Biochemist: The target is a DUF4625 domain-containing protein from Formosa: MKKLLLLFIATLTLTSCDTDDDYSGYTYEYLTTENATVPEDMEVGESYKIYITYIQPTSCYTFDSLYYYKTTEVLEDEEGEELPFTTEVRTIAVVNRIIESSETECEDLNEETEISFTFIPEEAGPYLFKFWAGTDENGEDVFLEFERDIVNVL

The starting minibinder is: QLKRKVISEKPVPFVSKSALNKNPDDPKNVAVSLKEPGLGPDSGLSFRERMEIMLRIYQEILEERQQQ

Folding the sequences together gives this model.
């Protein structure tokens, strides 16, 4: 029965090691946004869903996160004078993780995938939602842009 | 066309799948928050180039957390 106890200990250690995140061989990649849905007529303090569609290229891609960049921005006229209004800008990109294992076969999918996030605005005023949609023929960044005026009803 | 100028920015968050329901606009719900040198004109980098730098830092942080 001493051999059974040693097997039990070895099994426990193997089980503990197997519960770790042993896919440290991921790479991470931005994917272009194909479409987004931003609600109209939003109000401060109300909860909304914003939807993002992207193409999953292969079965080895899994949604990881959103790049979510908050800025406050102002427009300048052609003379460099700041207009008296600020805009809350949200610049967003989809991040996937990709399995980097030589033993994993990646099936071509090219499948439309949708994710959503909760958005609860805390300030009224002009908002601009920008979803990164790749680059154009000149290498310039392309965005899907949605202008919204969020109101404080109460 | 009018030119847009950044006057304030927050640390760039990567919002994980588990945080999508928690209003990513609230900085308290950010899974990974990174400071980046500003996005001003003197950076010389495109938005995509800045995103790529941030993604590499993000990957390193995630790998470090997996080792803990």
């Amino acid at each position: 029965m001493k051999k059974l106890l040693l097997l039990f200990i070895a099994t426990l250690t193997l089980t503990s090691c197997d519960t770790d995140d042993d896919y440290s061989g991921y790479t991470y990649e931005y994917l272009t946004t194909e479409n987004a849905t931003v609600p109209e007529d939003m109000e401060v303090g109300e909860s909304y869903k914003i939807y993002i569609t992207y193409i999953q290229p292969t079965s080895c891609y899994t949604f990881d996160s959103l790049y979510y960049y908050k800025t406050t921005e102002v427009l300048e006229d052609e003379e460099g004078e700041e207009l008296p209004f600020t805009t809350e800008v949200r610049t967003i990109a989809v991040v996937n993780r990709i399995i980097e294992s030589s033993e994993t076969e990646c099936e071509d999918l090219n499948e439309e995938t949708e994710i959503s996030f909760t958005f609860i605005p805390e300030e009224a005023g002009p908002y601009l939602f920008k979803f990164w949609a790749g680059t154009d023929e000149n290498g310039e960044d392309v965005f899907l842009e949605f202008e919204r005026d969020i109101v404080n009803v109460l | 066309q009018l030119k847009r100028k950044v006057i304030s920015e927050k640390p760039v968050p990567f919002v994980s799948k588990s945080a999508l329901n928690k209003n990513p606009d609230d900085p308290k719900n950010v899974a990974v928050s990174l400071k980046e040198p500003g996005l001003g004109p003197d950076s010389g980098l495109s938005f995509r180039e800045r995103m790529e730098i941030m993604l590499r830092i993000y990957q390193e942080i995630l790998e470090e957390r997996q080792q803990q």

Structural biologist: All structures and binding effects here come from computation rather than measurement.

Biochemist: How would you describe the impact of the binder mutation K10S?

Structural biologist: Positive, the predictions say. This first-strand position keeps its backbone pairing and packing with target K70, and serine adds a hydrogen bond to that residue's backbone. Removing a positive charge beside a lysine may also help. This becomes the running best.

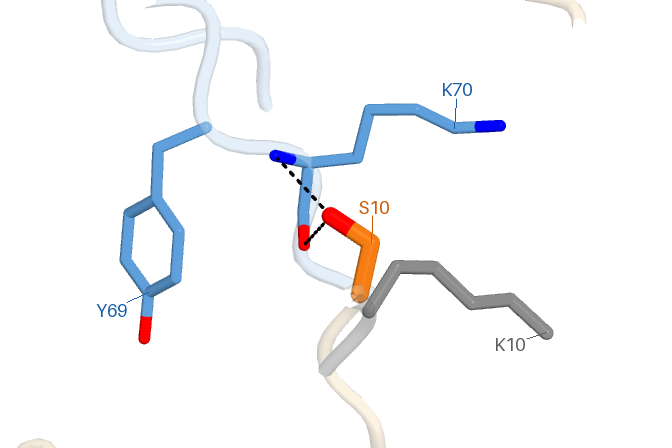
Binder mutation K10S near target Y69 and K70, with the old side chain gray, the new one orange and target residues blue. Throughout, dashed lines are the polar contacts of just the one model drawn; the description keeps to bonds found in a majority of the models.

Biochemist: Would I regret ordering D25G/L55M?

Structural biologist: Probably; predicted binding gets much worse. Glycine gives up the loop aspartate's salt bridge to target R90, hydrogen bonds to Y68 and K70, and packing on F119. In the helix, methionine still touches target Y28 and V95 but loses E29 and Y30. Either loss could be responsible.

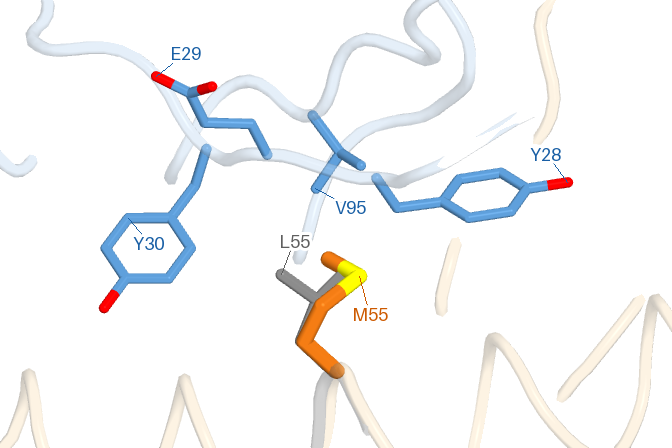
L55M beside target Y28, E29, Y30 and V95.

Biochemist: Does K22L retain less affinity than the running best?

Structural biologist: No, it is predicted to retain about the same. The loop lysine only grazes target T118, and leucine finds no lasting partner, so little seems at stake. We keep lysine.

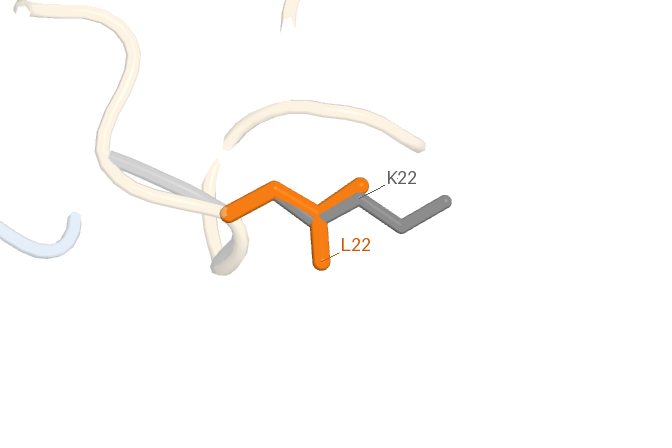
K22L, with no target residue near enough to draw.

Biochemist: Is S10K/D25W a better binder than the running best?

Structural biologist: They're on par in the predictions, so the running best stays. Lysine gives up serine's extra hydrogen bond. Tryptophan loses the aspartate's polar contacts but lies against target Y68, F119 and I120. Its broad ring may compensate in a way glycine cannot.

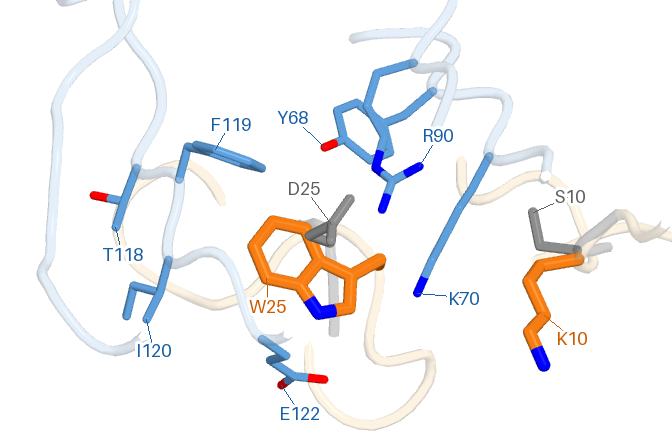
D25W and S10K, with target Y68, K70, R90, F119 and I120 among the residues shown.

Biochemist: What does K17E/Y58F do to binding?

Structural biologist: The predicted effect is strongly negative. Loop position 17 rests against target F63 with either charge. Phenylalanine at helix position 58, however, lacks the hydroxyl that bonds to target D64 and S65, and makes no stable contact. I suspect that loss, though the mutations come together.

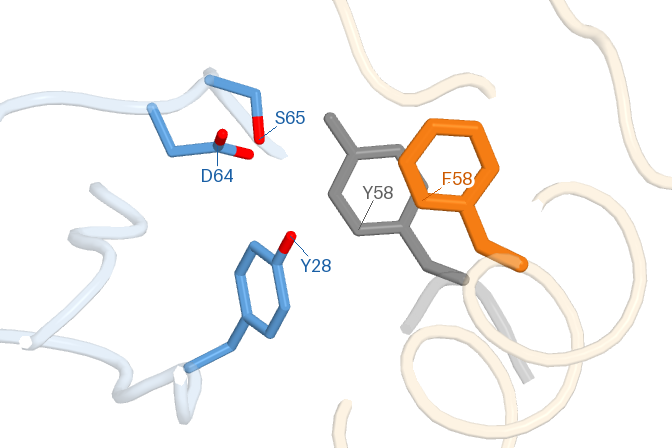
Y58F near target Y28, D64 and S65.

Biochemist: Is R4Y/L55H an order I'd regret?

Structural biologist: Probably, as modelled binding weakens. Tyrosine in the first strand reaches target T87 and L128 but sacrifices the salt bridge to E73. Histidine gains hydrogen bonds to target Y30 and D64, while the binder's M51 loses its contacts with the Y30 backbone and W132, and its Y58 loses the bond to D64. The new contacts may be displacing better ones.

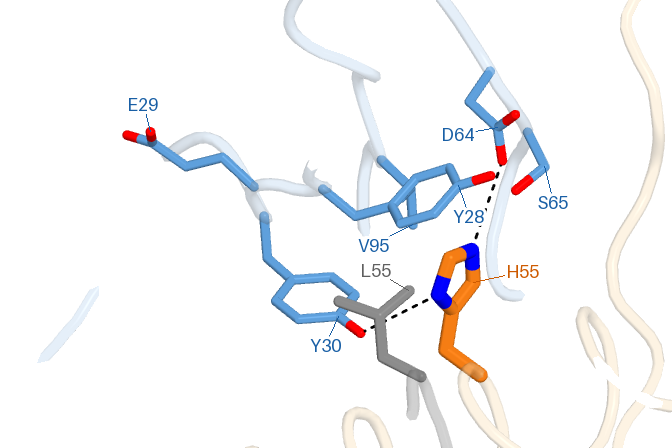
L55H among target Y28, E29, Y30, D64, S65 and V95.

Biochemist: Does F14S/N21L hold less affinity than the running best?

Structural biologist: Yes, far less is predicted. Serine removes the second strand's aromatic packing against target Y67 and V95. The binder also shifts, and position 21 trades its hydrogen bond to target K49 for backbone pairing with L66 and packing on Y68. Losing the ring could unseat the strand, but neither mutation is tested alone.

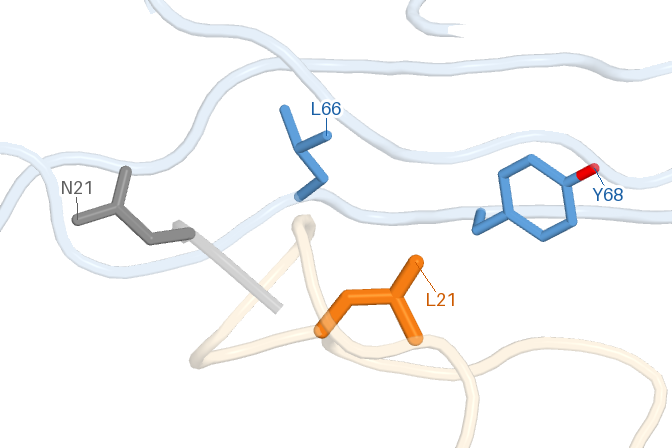
N21L near target L66 and Y68, with the old binder superimposed on the new pose.

Biochemist: Does R65K make a better binder?

Structural biologist: No, they're predicted to be comparable. Neither residue at this helix position engages the target consistently, and the charge is conserved. Arginine stays.

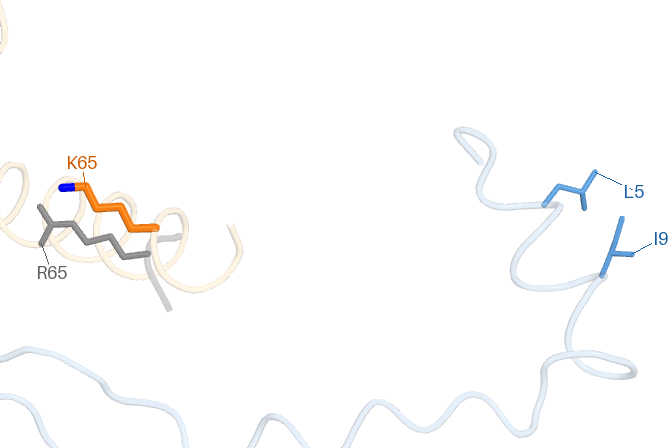
R65K with target L5 and I9.

Biochemist: How does P13S/G40R affect binding?

Structural biologist: Favorably, by prediction, and both mutations carry forward. Serine keeps the second strand's backbone pairing with target Y68 but loses proline's packing there, and binder S10 loses its extra hydrogen bond. Loop position 40 has no steady target contact before or after. The contacts don't explain the gain, although serine generally suits a strand better than proline.

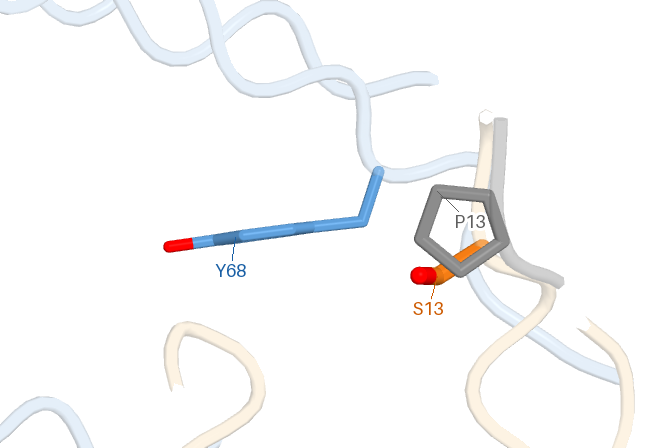
P13S beside target Y68.

Biochemist: Would I regret ordering L2V/R4K?

Structural biologist: Not really; predicted binding is essentially unchanged, so the running best stands. Valine keeps target L75 but no longer reaches D77, and lysine only brushes E73, where arginine forms a salt bridge. These side-chain contacts near the binder's N-terminus appear dispensable.

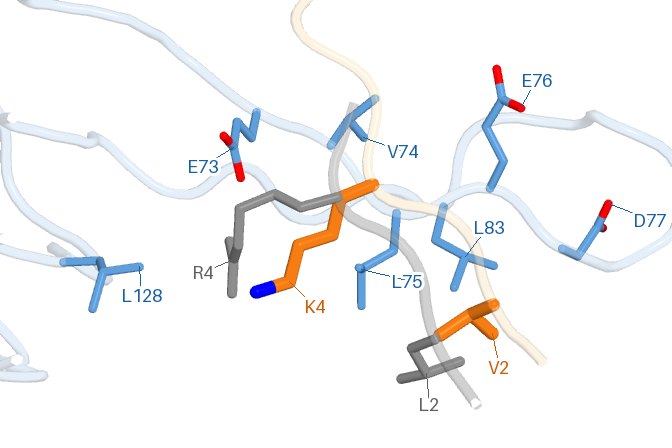
R4K and L2V, with target E73, L75 and D77 among the residues shown.

Biochemist: Does N21D/V32I/M54F retain less affinity than the running best?

Structural biologist: No, it is expected to hold more, and becomes the running best. Asparagine here only skims target T118, whereas aspartate forms a salt bridge with K49. Nearby, binder D25 gains a salt bridge to target K70 and packing on Y68 and F119. Neither I32 in the third strand nor F54 in the helix holds a target contact. Charge pairing is a plausible cause, but no mutation is isolated.

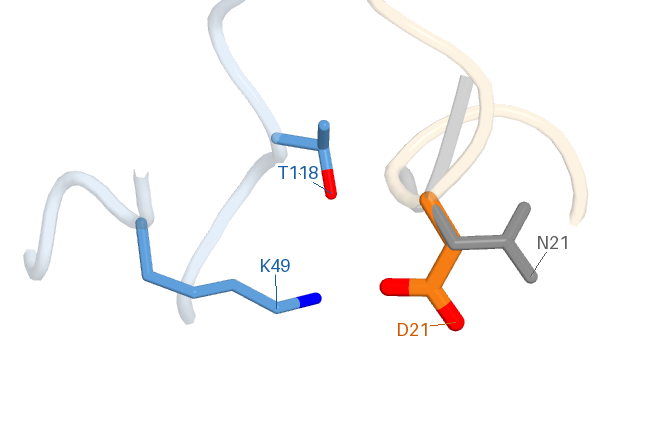
N21D near target K49 and T118.

Biochemist: Is D21H/F47M/Q59V the better binder?

Structural biologist: No, it is computed to be level, and we leave it aside. Histidine replaces the salt bridge to target K49 with a backbone hydrogen bond to T118. In the helix, methionine keeps target F143 but loses Y67, T91 and W132, while valine touches Y28 as glutamine does. Those losses don't account for a tie, and they caution against crediting D21 alone for the previous gain.

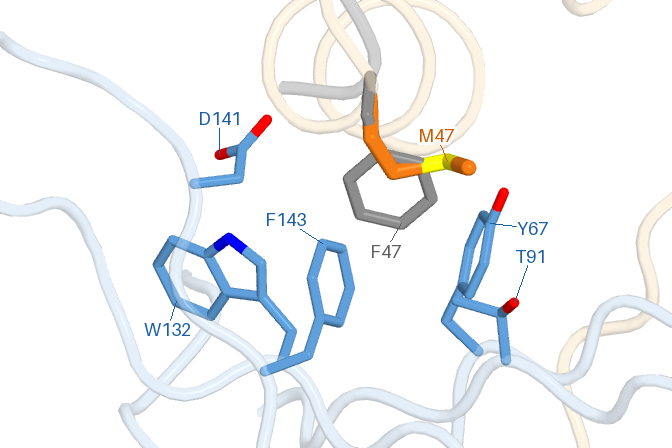
F47M among target Y67, T91, W132, D141 and F143.

Biochemist: What is the impact of R48M?

Structural biologist: Negligible, according to the predictions. This helix position bonds to target D141 through its backbone, which methionine can do equally well. Added packing on target W132 brings no clear benefit, so arginine remains.

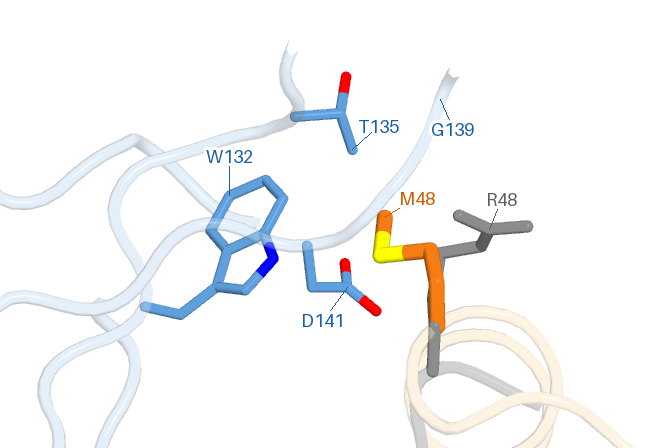
R48M near target W132, T135, G139 and D141.

Biochemist: Is K5V/N23L something I'd regret ordering?

Structural biologist: Probably; expected binding falls sharply. Valine keeps the backbone pairing with target V74 but loses lysine's salt bridges to E76 and E82, and binder L2 and K3 lose their contacts too, as though the strand end frays. In the loop, leucine still touches target I120 but cannot make asparagine's hydrogen bond to its backbone. Both may contribute.

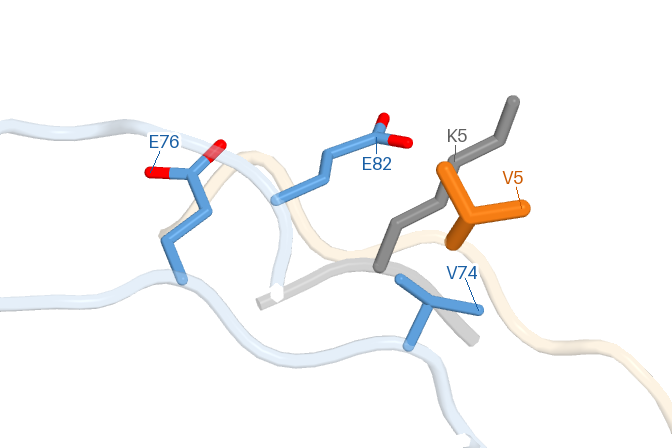
K5V beside target V74, E76 and E82.

Biochemist: Does K3E/E52H/L55F keep less affinity than the running best?

Structural biologist: Yes, much less in the model. Position 3 keeps its backbone pairing with target E76, though it now brings negative charge to an acidic stretch. Histidine loses the helix glutamate's contact with target Y30, and phenylalanine retains only Y28 from leucine's site. Poor fit at 55 would agree with the earlier replacements, but each comes with other mutations.

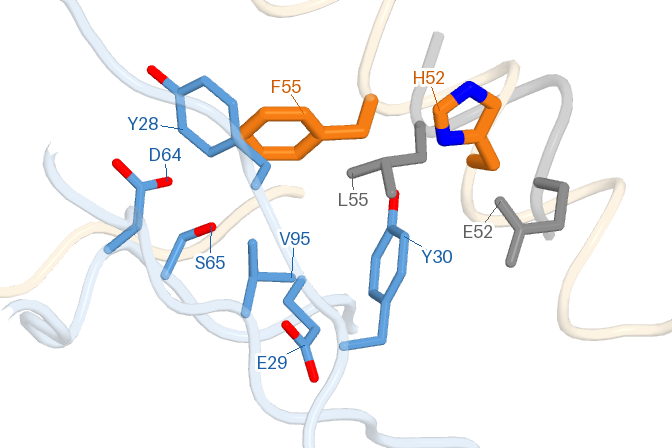
L55F and E52H, with target Y28, E29, Y30 and V95 among the residues shown.

Biochemist: Is S10K/V15L/K17E a better binder than the running best?

Structural biologist: No, predicted binding is similar, and we don't adopt it. Both strand positions keep their backbone pairing, with lysine adding packing on target K70 and leucine on L66. Glutamate still touches target F63. Its tolerance here points further toward Y58F in the earlier drop.

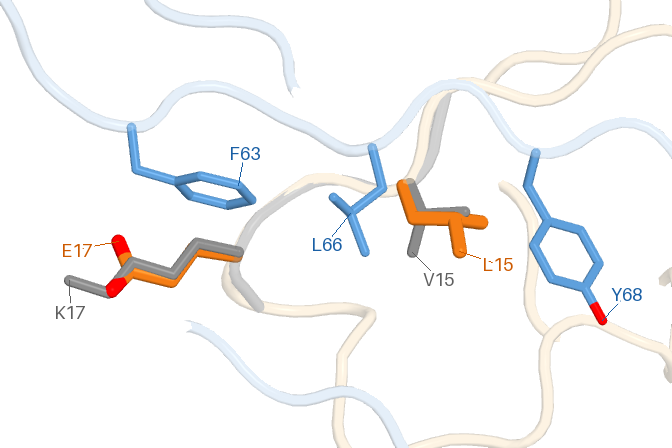
V15L and K17E near target F63, L66 and Y68.

Biochemist: Which design is best overall?

Structural biologist: The one carrying K10S/P13S/N21D/V32I/G40R/M54F, predicted to bind far better than the start: QLKRKVISESPVSFVSKSALDKNPDDPKNVAISLKEPGLRPDSGLSFRERMEIFLRIYQEILEERQQQ

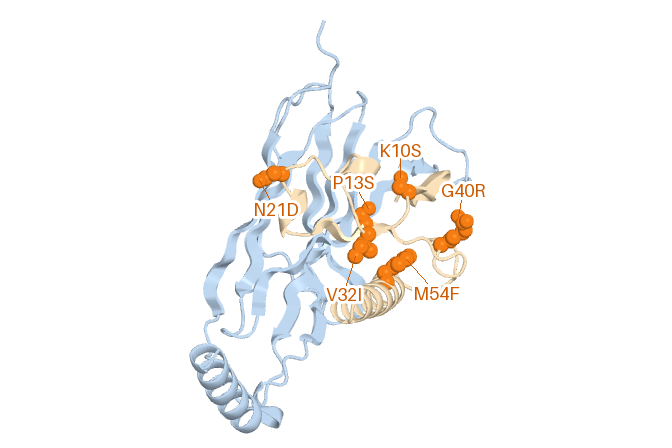
The final complex, with the target pale blue, the binder pale orange and side chains that differ from the start as orange spheres.

Biochemist: What does this target want from a binder?

Structural biologist: The predictions favor binder strands, spanning roughly positions 3 to 15, that pair backbone to backbone along target L66 to E76. Along them, they favor a positive K5 facing target E76 and E82, and an aromatic F14 on Y67 and V95. Serine suits 10 and 13, though lysine at 10 is tolerated in combinations.

In the following loop, binder L20 lies against target F63, L66 and F117, and N23 bonds to the I120 backbone. Aspartates at 21 and 25 complement target K49, K70 and R90, although histidine at 21 and tryptophan at 25 appear acceptable.

On the helix, the predictions favor hydrophobic residues at 47 and 51 near target Y67, W132 and F143, leucine at 55 against Y28, Y30 and V95, and a tyrosine hydroxyl at 58 for D64 and S65.

They argue against replacing binder L55, removing the Y58 hydroxyl, shrinking F14, putting glycine at 25, or making K5 and N23 hydrophobic. Each warning rests on combined mutations, so the individual blame remains an inference.